Swapping side chains in an antibody Fv against a DUF2536 family protein

The target is a DUF2536 family protein from Bacillaceae: MLISSNTLKDKVEFFEANDLSTLEKQIAKKIDDNQAIMLEVHHVSHEVTIEPKTGKKVYSAVVHFKGVK

The starting Fv, with VH and VL each numbered sequentially, is: VH: QVQLQESGPGLVKPSETLSLTCSVSGASISDAGSIWIRQPAGKGLEWIGRFFVGVEPKYNPSLRSRVTMSVDTSKNQFSLKLTSVTAADTAVYYCARTSPEQPNTNRYPYWGQGTLVTVSS VL: DIQMTQSPATLSASVGDRVSITCRASQSVILSLAWYQQKPGKAPKLLIYKADNLQSGVPSRFSGSGSGSEFTLTISSLQPDDFAIYYCQQTLLLPTTFGQGTKVEIK

Computed backbone of the complex, before any changes:
């Protein structure tokens, strides 16, 4: 079974960026790509964490895409 | 050019079922999403549900227990039923449609003219 | 559900003015935000999608900006034809939801 052959089943996508604007653009592009294969956003979670060693902010999100068919 | 036209009774008695049909010309309903949206007088827009031919409909949770959408592909029409209506269901009802180039989106470039449905004794 | 709040409720301006309408979401909608214009007795007309993309056939004096939970519709030079009610819509999650509207009146 090809893993990618289940484009109409749920997908969970992980995103990470160094600033919020970059994160939003990454997610928006994936929303567009997945809508083209009949996947729609079901849930979004977002976190900002601090890298322990560097003190830099890391912006992350998990997006659950649900198959329309 | 794509055109959508709502039709159905303009007056419905309380507790009865509101039934509307949207006729689509200039495009196939199989190529895009079919949507119902309503607007009470002087108020904002409320999404009712979305239907793709061959796909389980999605409904607004606030109406889910009372709403059914259906399609007749041979007539190029889709329909709305809303059961157990009250005065709160009085509104202008619009059918709408997504772009066939990006059919799985929640933005609506095509709308019918709207039809007023009044719920009154 | 994601709640959408518009401000102001009513905006009075003169022909030629630059006007802006704000839409706030109860949680981030990323860039998934549309704007509609509605004139009395007519269906809404899609103006802007994905926050800042102009719908085909919409005059270039309309523009959108913002991301996350705050968005703005701007009309750079108000025309008499722009007298209408404007709605934002979050297009990220079902049920898709609309703001309560902003009425633009021309003085």
């Amino acid at each position: 079974m090809l893993i990618s052959s289940n484009t109409l089943k749920d997908k969970v996508e992980f995103f990470e960026a160094n600033d919020l604007s970059t994160l939003e653009k990454q997610i928006a592009k994936k929303i567009d790509d997945n809508q083209a294969i009949m996947l729609e956003v079901h849930h979004v979670s977002h976190e900002v964490t601090i890298e322990p060693k560097t003190g830099k902010k890391v912006y992350s999100a998990v997006v659950h895409f649900k198959g329309v068919k | 050019q794509v055109q959508l036209q709502e039709s159905g009774p303009g007056l419905v008695k309380p507790s009865e079922t509101l039934s509307l049909t949207c006729s689509v010309s200039g495009a196939s309903i199989s190529d895009a999403g079919s949507i119902w949206i309503r607007q009470p007088a002087g108020k904002g827009l409320e999404w009712i549900g979305r239907f793709f031919v061959g796909v389980e409909p999605k409904y607004n949770p606030s109406l889910r227990s009372r709403v059914t959408m259906s399609v007749d592909t041979s007539k190029n029409q889709f329909s709305l039923k809303l059961t157990s209506v009250t005065a709160a269901d009085t509104a202008v009802y619009y059918c709408a449609r997504t772009s066939p180039e990006q059919p799985n989106t929640n933005r609506y470039p095509y709308w019918g003219q709207g039809t007023l449905v009044t719920v009154s004794s | 559900d994601i709640q959408m709040t518009q401000s102001p409720a009513t905006l009075s301006a003169s022909v030629g003015d630059r006007v802006s309408i704000t839409c706030r979401a109860s949680q981030s909608v990323i860039l998934s935000l549309a704007w509609y214009q509605q004139k009395p007795g007519k269906a809404p007309k899609l103006l802007i999608y994905k926050a800042d993309n102009l719908q085909s056939g919409v005059p270039s004096r309309f523009s959108g900006s913002g991301s996350g939970s705050e968005f703005t519709l701007t009309i750079s030079s108000l025309q008499p034809d722009d007298f209408a009610i404007y709605y934002c819509q979050q297009t990220l999650l079902l049920p898709t939801t609309f703001g309560q509207g902003t009425k633009v009146e021309i003085k």

All structures and changes in binding described here come from prediction, not measurement.

The first variant combines VH N104L with VL I30Y and is a better predicted binder than the start. VH Leu104 gives up the asparagine's hydrogen bonds to target Gln35 and Leu39 and rests against Met38 and Val68. VL Tyr30 keeps the isoleucine's contacts with target Glu24 and Ile27, extends to Val44 and His46, and hydrogen-bonds to that histidine. Either swap could help by burying more nonpolar surface, and both are carried forward.

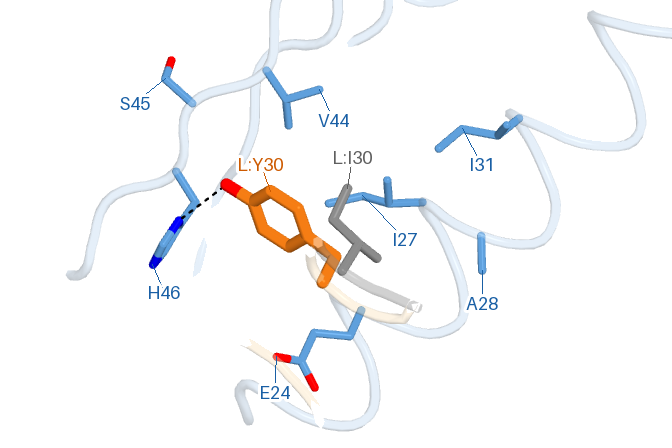
VL I30Y beside target Glu24, Ile27, Val44 and His46, with the old side chain gray, the new one orange and target residues blue. Throughout, dashed lines are the polar contacts of just the one model drawn; the description keeps to bonds found in a majority of the models.

Adding VH R107E and VL S28T/S32K leaves predicted binding essentially unchanged. VL Lys32 lies against target Ile31 and forms a salt bridge with Asp32, while the other swapped residues make little or no contact. Losses nearby, including the hydrogen bond from VL Ser67 to target Glu24, may offset the new bridge. The first variant remains the best design so far.

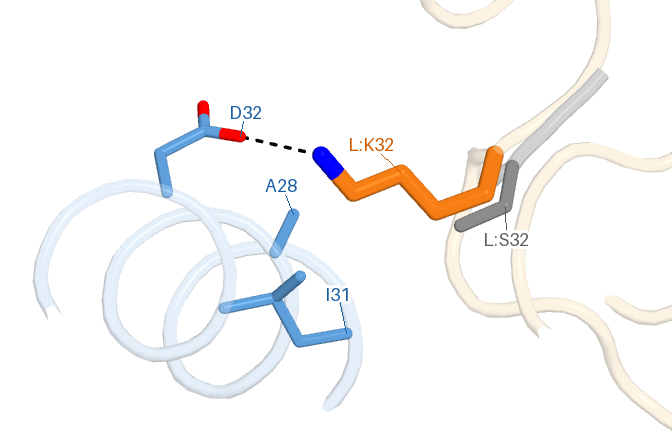
VL S32K with target Ala28, Ile31 and Asp32.

With VH R50K/T105S and VL Y30H, predicted binding is much weaker. VH Lys50 preserves the salt bridge to target Glu40, and VH residue 105 stays peripheral. VL His30 hydrogen-bonds to target Glu24 but no longer engages Ile27 or His46, which makes the smaller ring a plausible cause. The swaps are dropped.

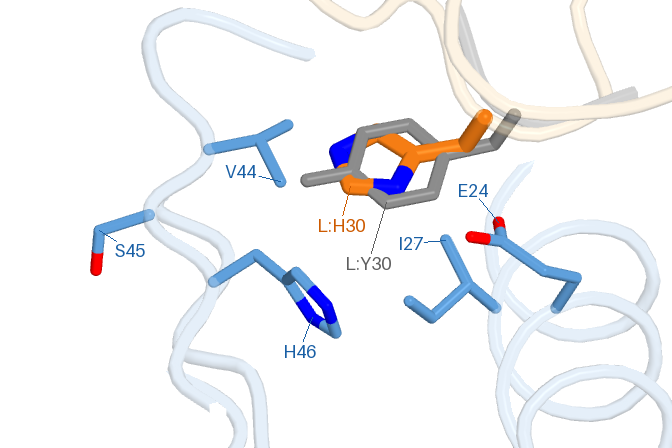
VL Y30H near target Glu24, Ile27, Val44 and His46.

VH G54S/E101I with VL L31Y gives a large predicted loss. The complex cannot be modelled reliably, so the new contacts are unknown. VL Leu31 normally sits against target helix residues Glu24, Lys25 and Ala28, where a tyrosine may be too bulky. The two VH positions only graze the target, although changing them could alter loop shape.

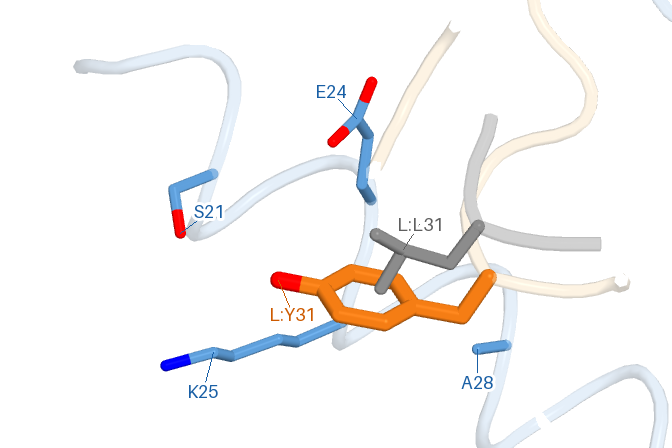
VL L31Y alongside target Ser21, Glu24, Lys25 and Ala28.

The variant carrying VH E101N and VL Y30S is a far poorer predicted binder, with no dependable placement on the target. Serine is too short to span the surface from target Glu24 to His46 as tyrosine does. Since VH Glu101 makes only marginal contact, the missing ring is the likelier explanation.

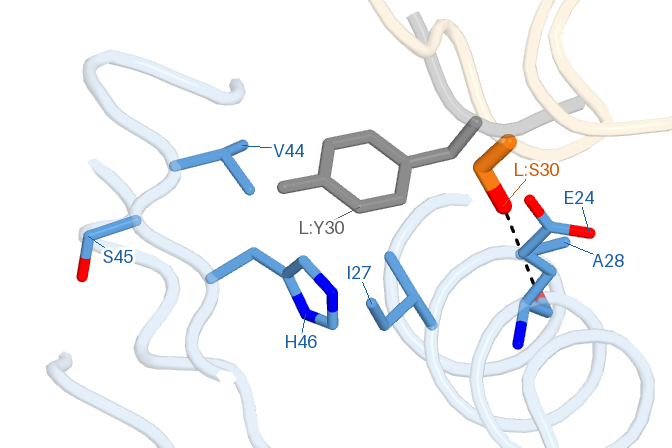
VL Y30S with target Glu24, Ile27, Val44 and His46.

Combining VH E101R with VL Y30L/L93R weakens predicted binding sharply and leaves the binding geometry uncertain. Leucine at VL 30 cannot supply the hydrogen bond to target His46. Arginine at VL 93 puts a charge where leucine meets target Val41 and His42. Either change could be costly.

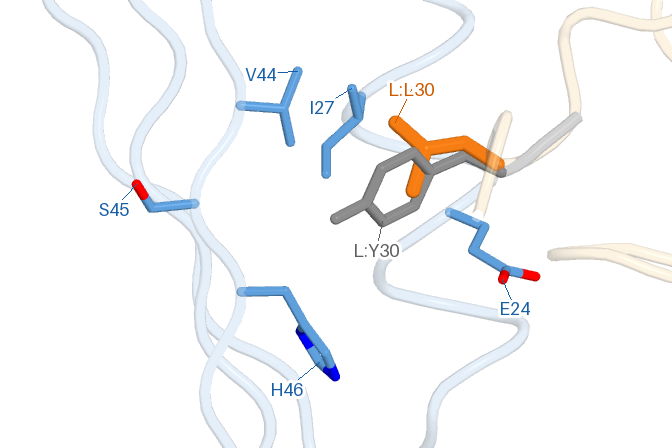
VL Y30L among target Glu24, Ile27, Val44 and His46.

Next come VH L104G and VL Y30W/L93S, and the predicted loss is large. VL Trp30 covers more of the target helix, including Ala28 and Ile31, but loses His46. VH Gly104 trades contact with target Met38 and Val68 for a backbone hydrogen bond to Ala36, and VL Ser93 lets go of target Val41 and His42. The Fv shifts, and its new contacts apparently fail to replace the old ones.

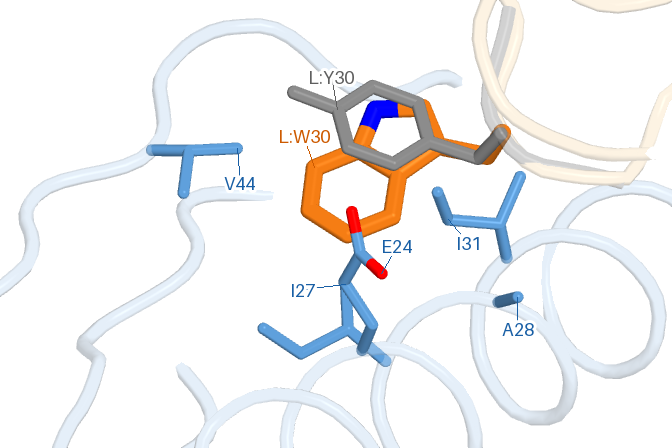
VL Y30W near target Glu24, Ile27, Ala28, Ile31 and Val44, with the old binder superimposed on the new pose.

VL L92F/L93H makes a much poorer predicted binder. In the best design so far, VL Leu92 touches target Val44, and VL Leu93 touches target Val41 and His42. Rigid rings may fit this strand less well than leucines do, but the variant's modelled complex is too uncertain to show it.

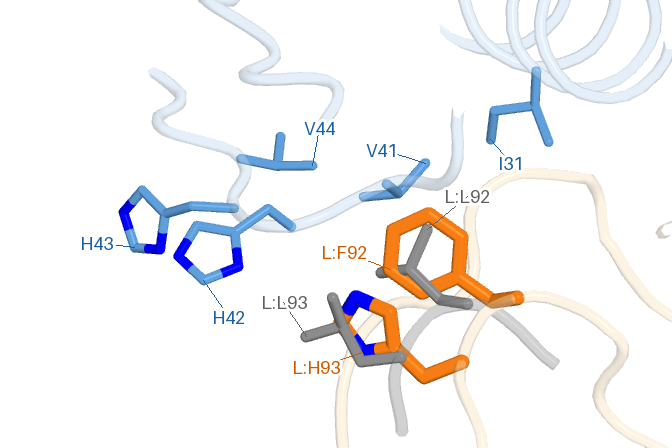
VL L92F/L93H beside target Ile31 and the stretch from Val41 to Val44.

With VL S28T/S32K/L93I, predicted binding is stronger. Where serine only brushes target Ile31, VL Lys32 lies along Ala28 and Ile31, hydrogen-bonds to the Ala28 backbone and pairs with Asp32. VL Thr28 stays at the margin, and VL Ile93 retains the leucine's partners, target Val41 and His42. Because S28T/S32K brings no predicted gain alongside VH R107E, the difference may lie in the shape of isoleucine or in keeping VH Arg107. All three swaps are kept in the new best design so far.

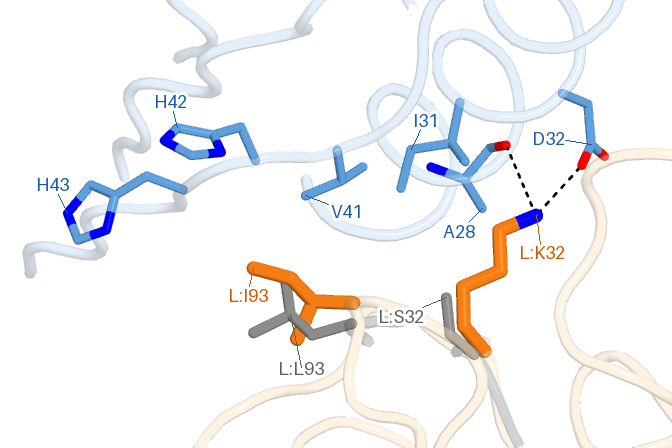
VL L93I and S32K with target Ala28, Ile31, Asp32, Val41 and His42.

On this background, VH G54R/L104Q and VL Y30K cause a large predicted loss, and the Fv has no reliable position. Glutamine and lysine bring polar, flexible side chains to sites facing target Met38, Ile27 and Val44, probably a poor match for those nonpolar groups. VH Arg54 may also be unwelcome near the like charge of target Lys69.

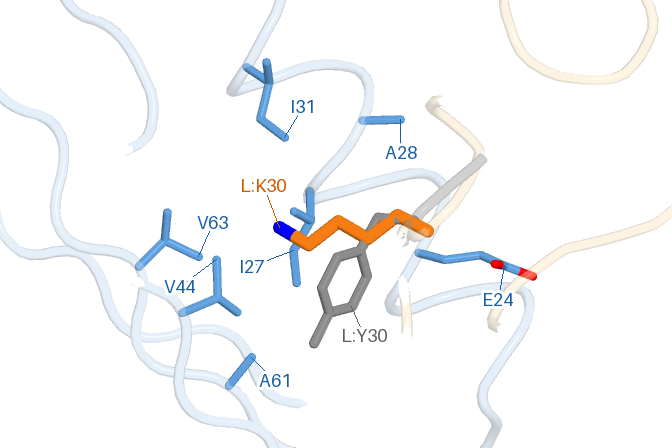
VL Y30K near target Glu24, Ile27, Ile31 and Val44, with the variant superimposed on the earlier design's pose.

VH L104N with VL Y30I/K32S restores three starting residues and yields a poorer predicted binder. VH Asn104 recovers its hydrogen bonds to the backbone of target Gln35 and Leu39. However, VL Ile30 falls short of target Val44 and His46, and VL Ser32 cannot form the salt bridge to target Asp32. This supports the leucine, tyrosine and lysine as a set, and they stay.

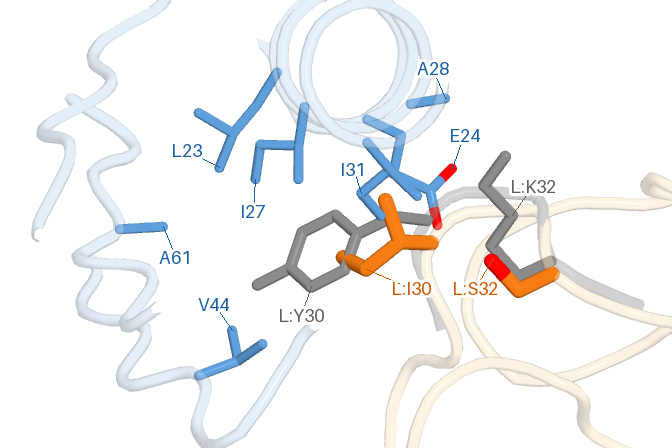
VL Y30I/K32S with target Glu24, Ile27, Ala28, Ile31 and Val44.

For VL L31N/K32M/I93N, predicted binding is far weaker, and no trustworthy arrangement emerges. Methionine lacks the charge that pairs VL Lys32 with target Asp32. The asparagines replace nonpolar side chains lying against target Glu24 on the helix and Val41 and His42 on the strand, so several supports may fail together.

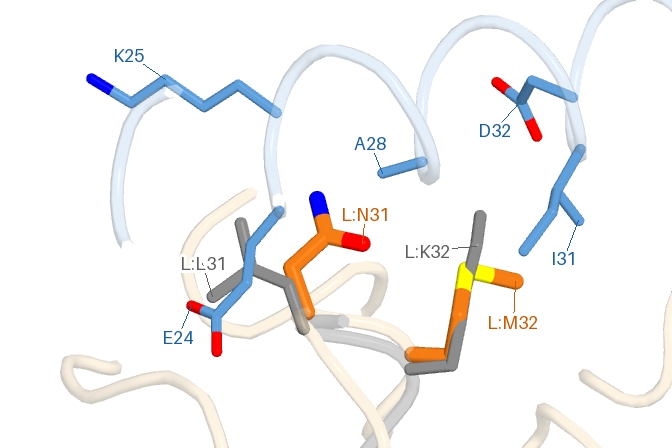
VL L31N/K32M near target Glu24, Lys25, Ile31 and Asp32.

VH S99P/P103R/N106L, all in the third hypervariable loop, produces a predicted gain. None of these positions holds a steady contact with the target before or after, and the only addition is that VH Leu104 now leans on target Gln35. Removing one proline and introducing another may favor the loop's bound shape, but the contacts alone explain little. This variant becomes the best design so far.

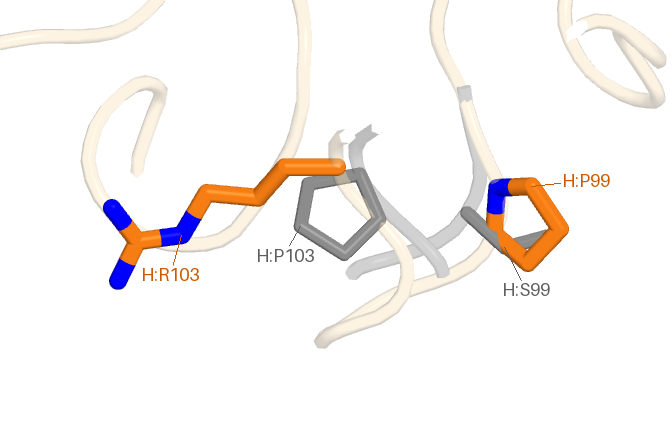
VH S99P/P103R, with no target residue near enough to be drawn.

A variant with VH L104V/T105L and VL Y30E is a much poorer predicted binder, and its contacts cannot be assigned with confidence. Glutamate at VL 30 removes the ring and could repel target Glu24. Valine at VH 104 may be too short to cover target Gln35, Met38 and Val68 as leucine does.

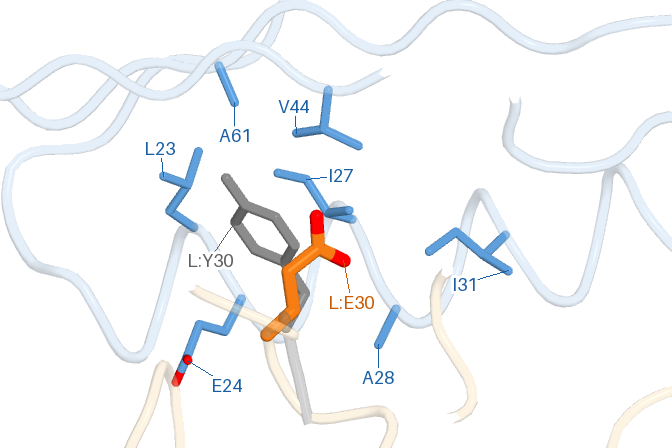
VL Y30E near target Glu24, Ile27, Ile31 and Val44, with the variant overlaid on the earlier design's pose.

VH K58F/L104D together with VL L31M brings a large predicted loss, again without a well-defined complex. VH Asp104 would place a charge against target Met38 and Val68, a likely penalty. The swaps at VH 58, on the fringe near target Glu40, and at VL 31, against target Glu24 and Lys25, may also contribute.

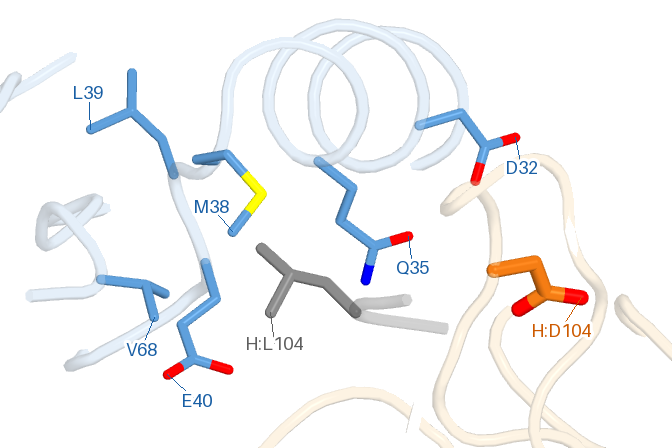
VH L104D near target Gln35, Met38, Glu40 and Val68, with the variant overlaid on the earlier design's pose.

The best design overall carries VH S99P/P103R/N104L/N106L and VL S28T/I30Y/S32K/L93I. It is a far better predicted binder than the start, with a confidently modelled interface. Its sequence is: VH: QVQLQESGPGLVKPSETLSLTCSVSGASISDAGSIWIRQPAGKGLEWIGRFFVGVEPKYNPSLRSRVTMSVDTSKNQFSLKLTSVTAADTAVYYCARTPPEQRLTLRYPYWGQGTLVTVSS VL: DIQMTQSPATLSASVGDRVSITCRASQTVYLKLAWYQQKPGKAPKLLIYKADNLQSGVPSRFSGSGSGSEFTLTISSLQPDDFAIYYCQQTLILPTTFGQGTKVEIK

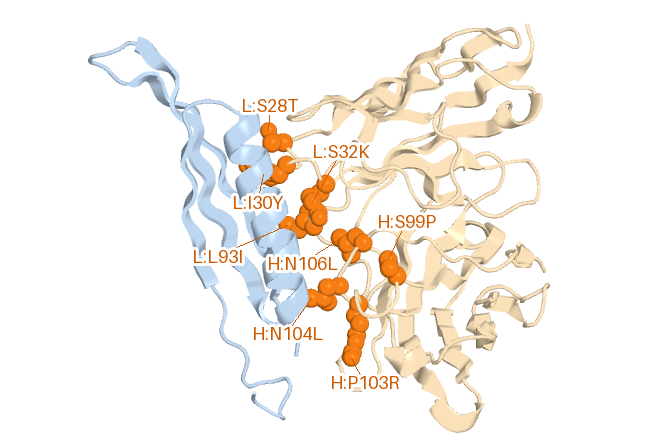
The final complex, with the target pale blue, the binder pale orange and side chains that differ from the start as orange spheres.

Against this target, the predictions favor a binder that covers nonpolar patches and pairs with the acidic residues around them. Tyrosine is preferred at VL 30, where it spans target Glu24 and Ile27 on the helix and Val44 and His46 on the strand. Aliphatic side chains suit VL 31, against target Glu24 and Lys25, and VL 92 and 93, around target Val41. VH Leu104, Phe52 and Val55 together cover target Met38 and Val68. Positive charges complete the interface, with VH Arg50 meeting target Glu40, and VL Lys32 and Lys50 meeting target Asp32. Loop residues around VH 104 can matter even without touching the target.

The predictions disfavor variants that replace VL Tyr30 or Leu31, put smaller or polar residues at VH 104, introduce polar residues at VL 93, or place rings at both VL 92 and 93. Since every variant changes several residues at once, these preferences are inferred from combinations, and the share of any single swap remains uncertain.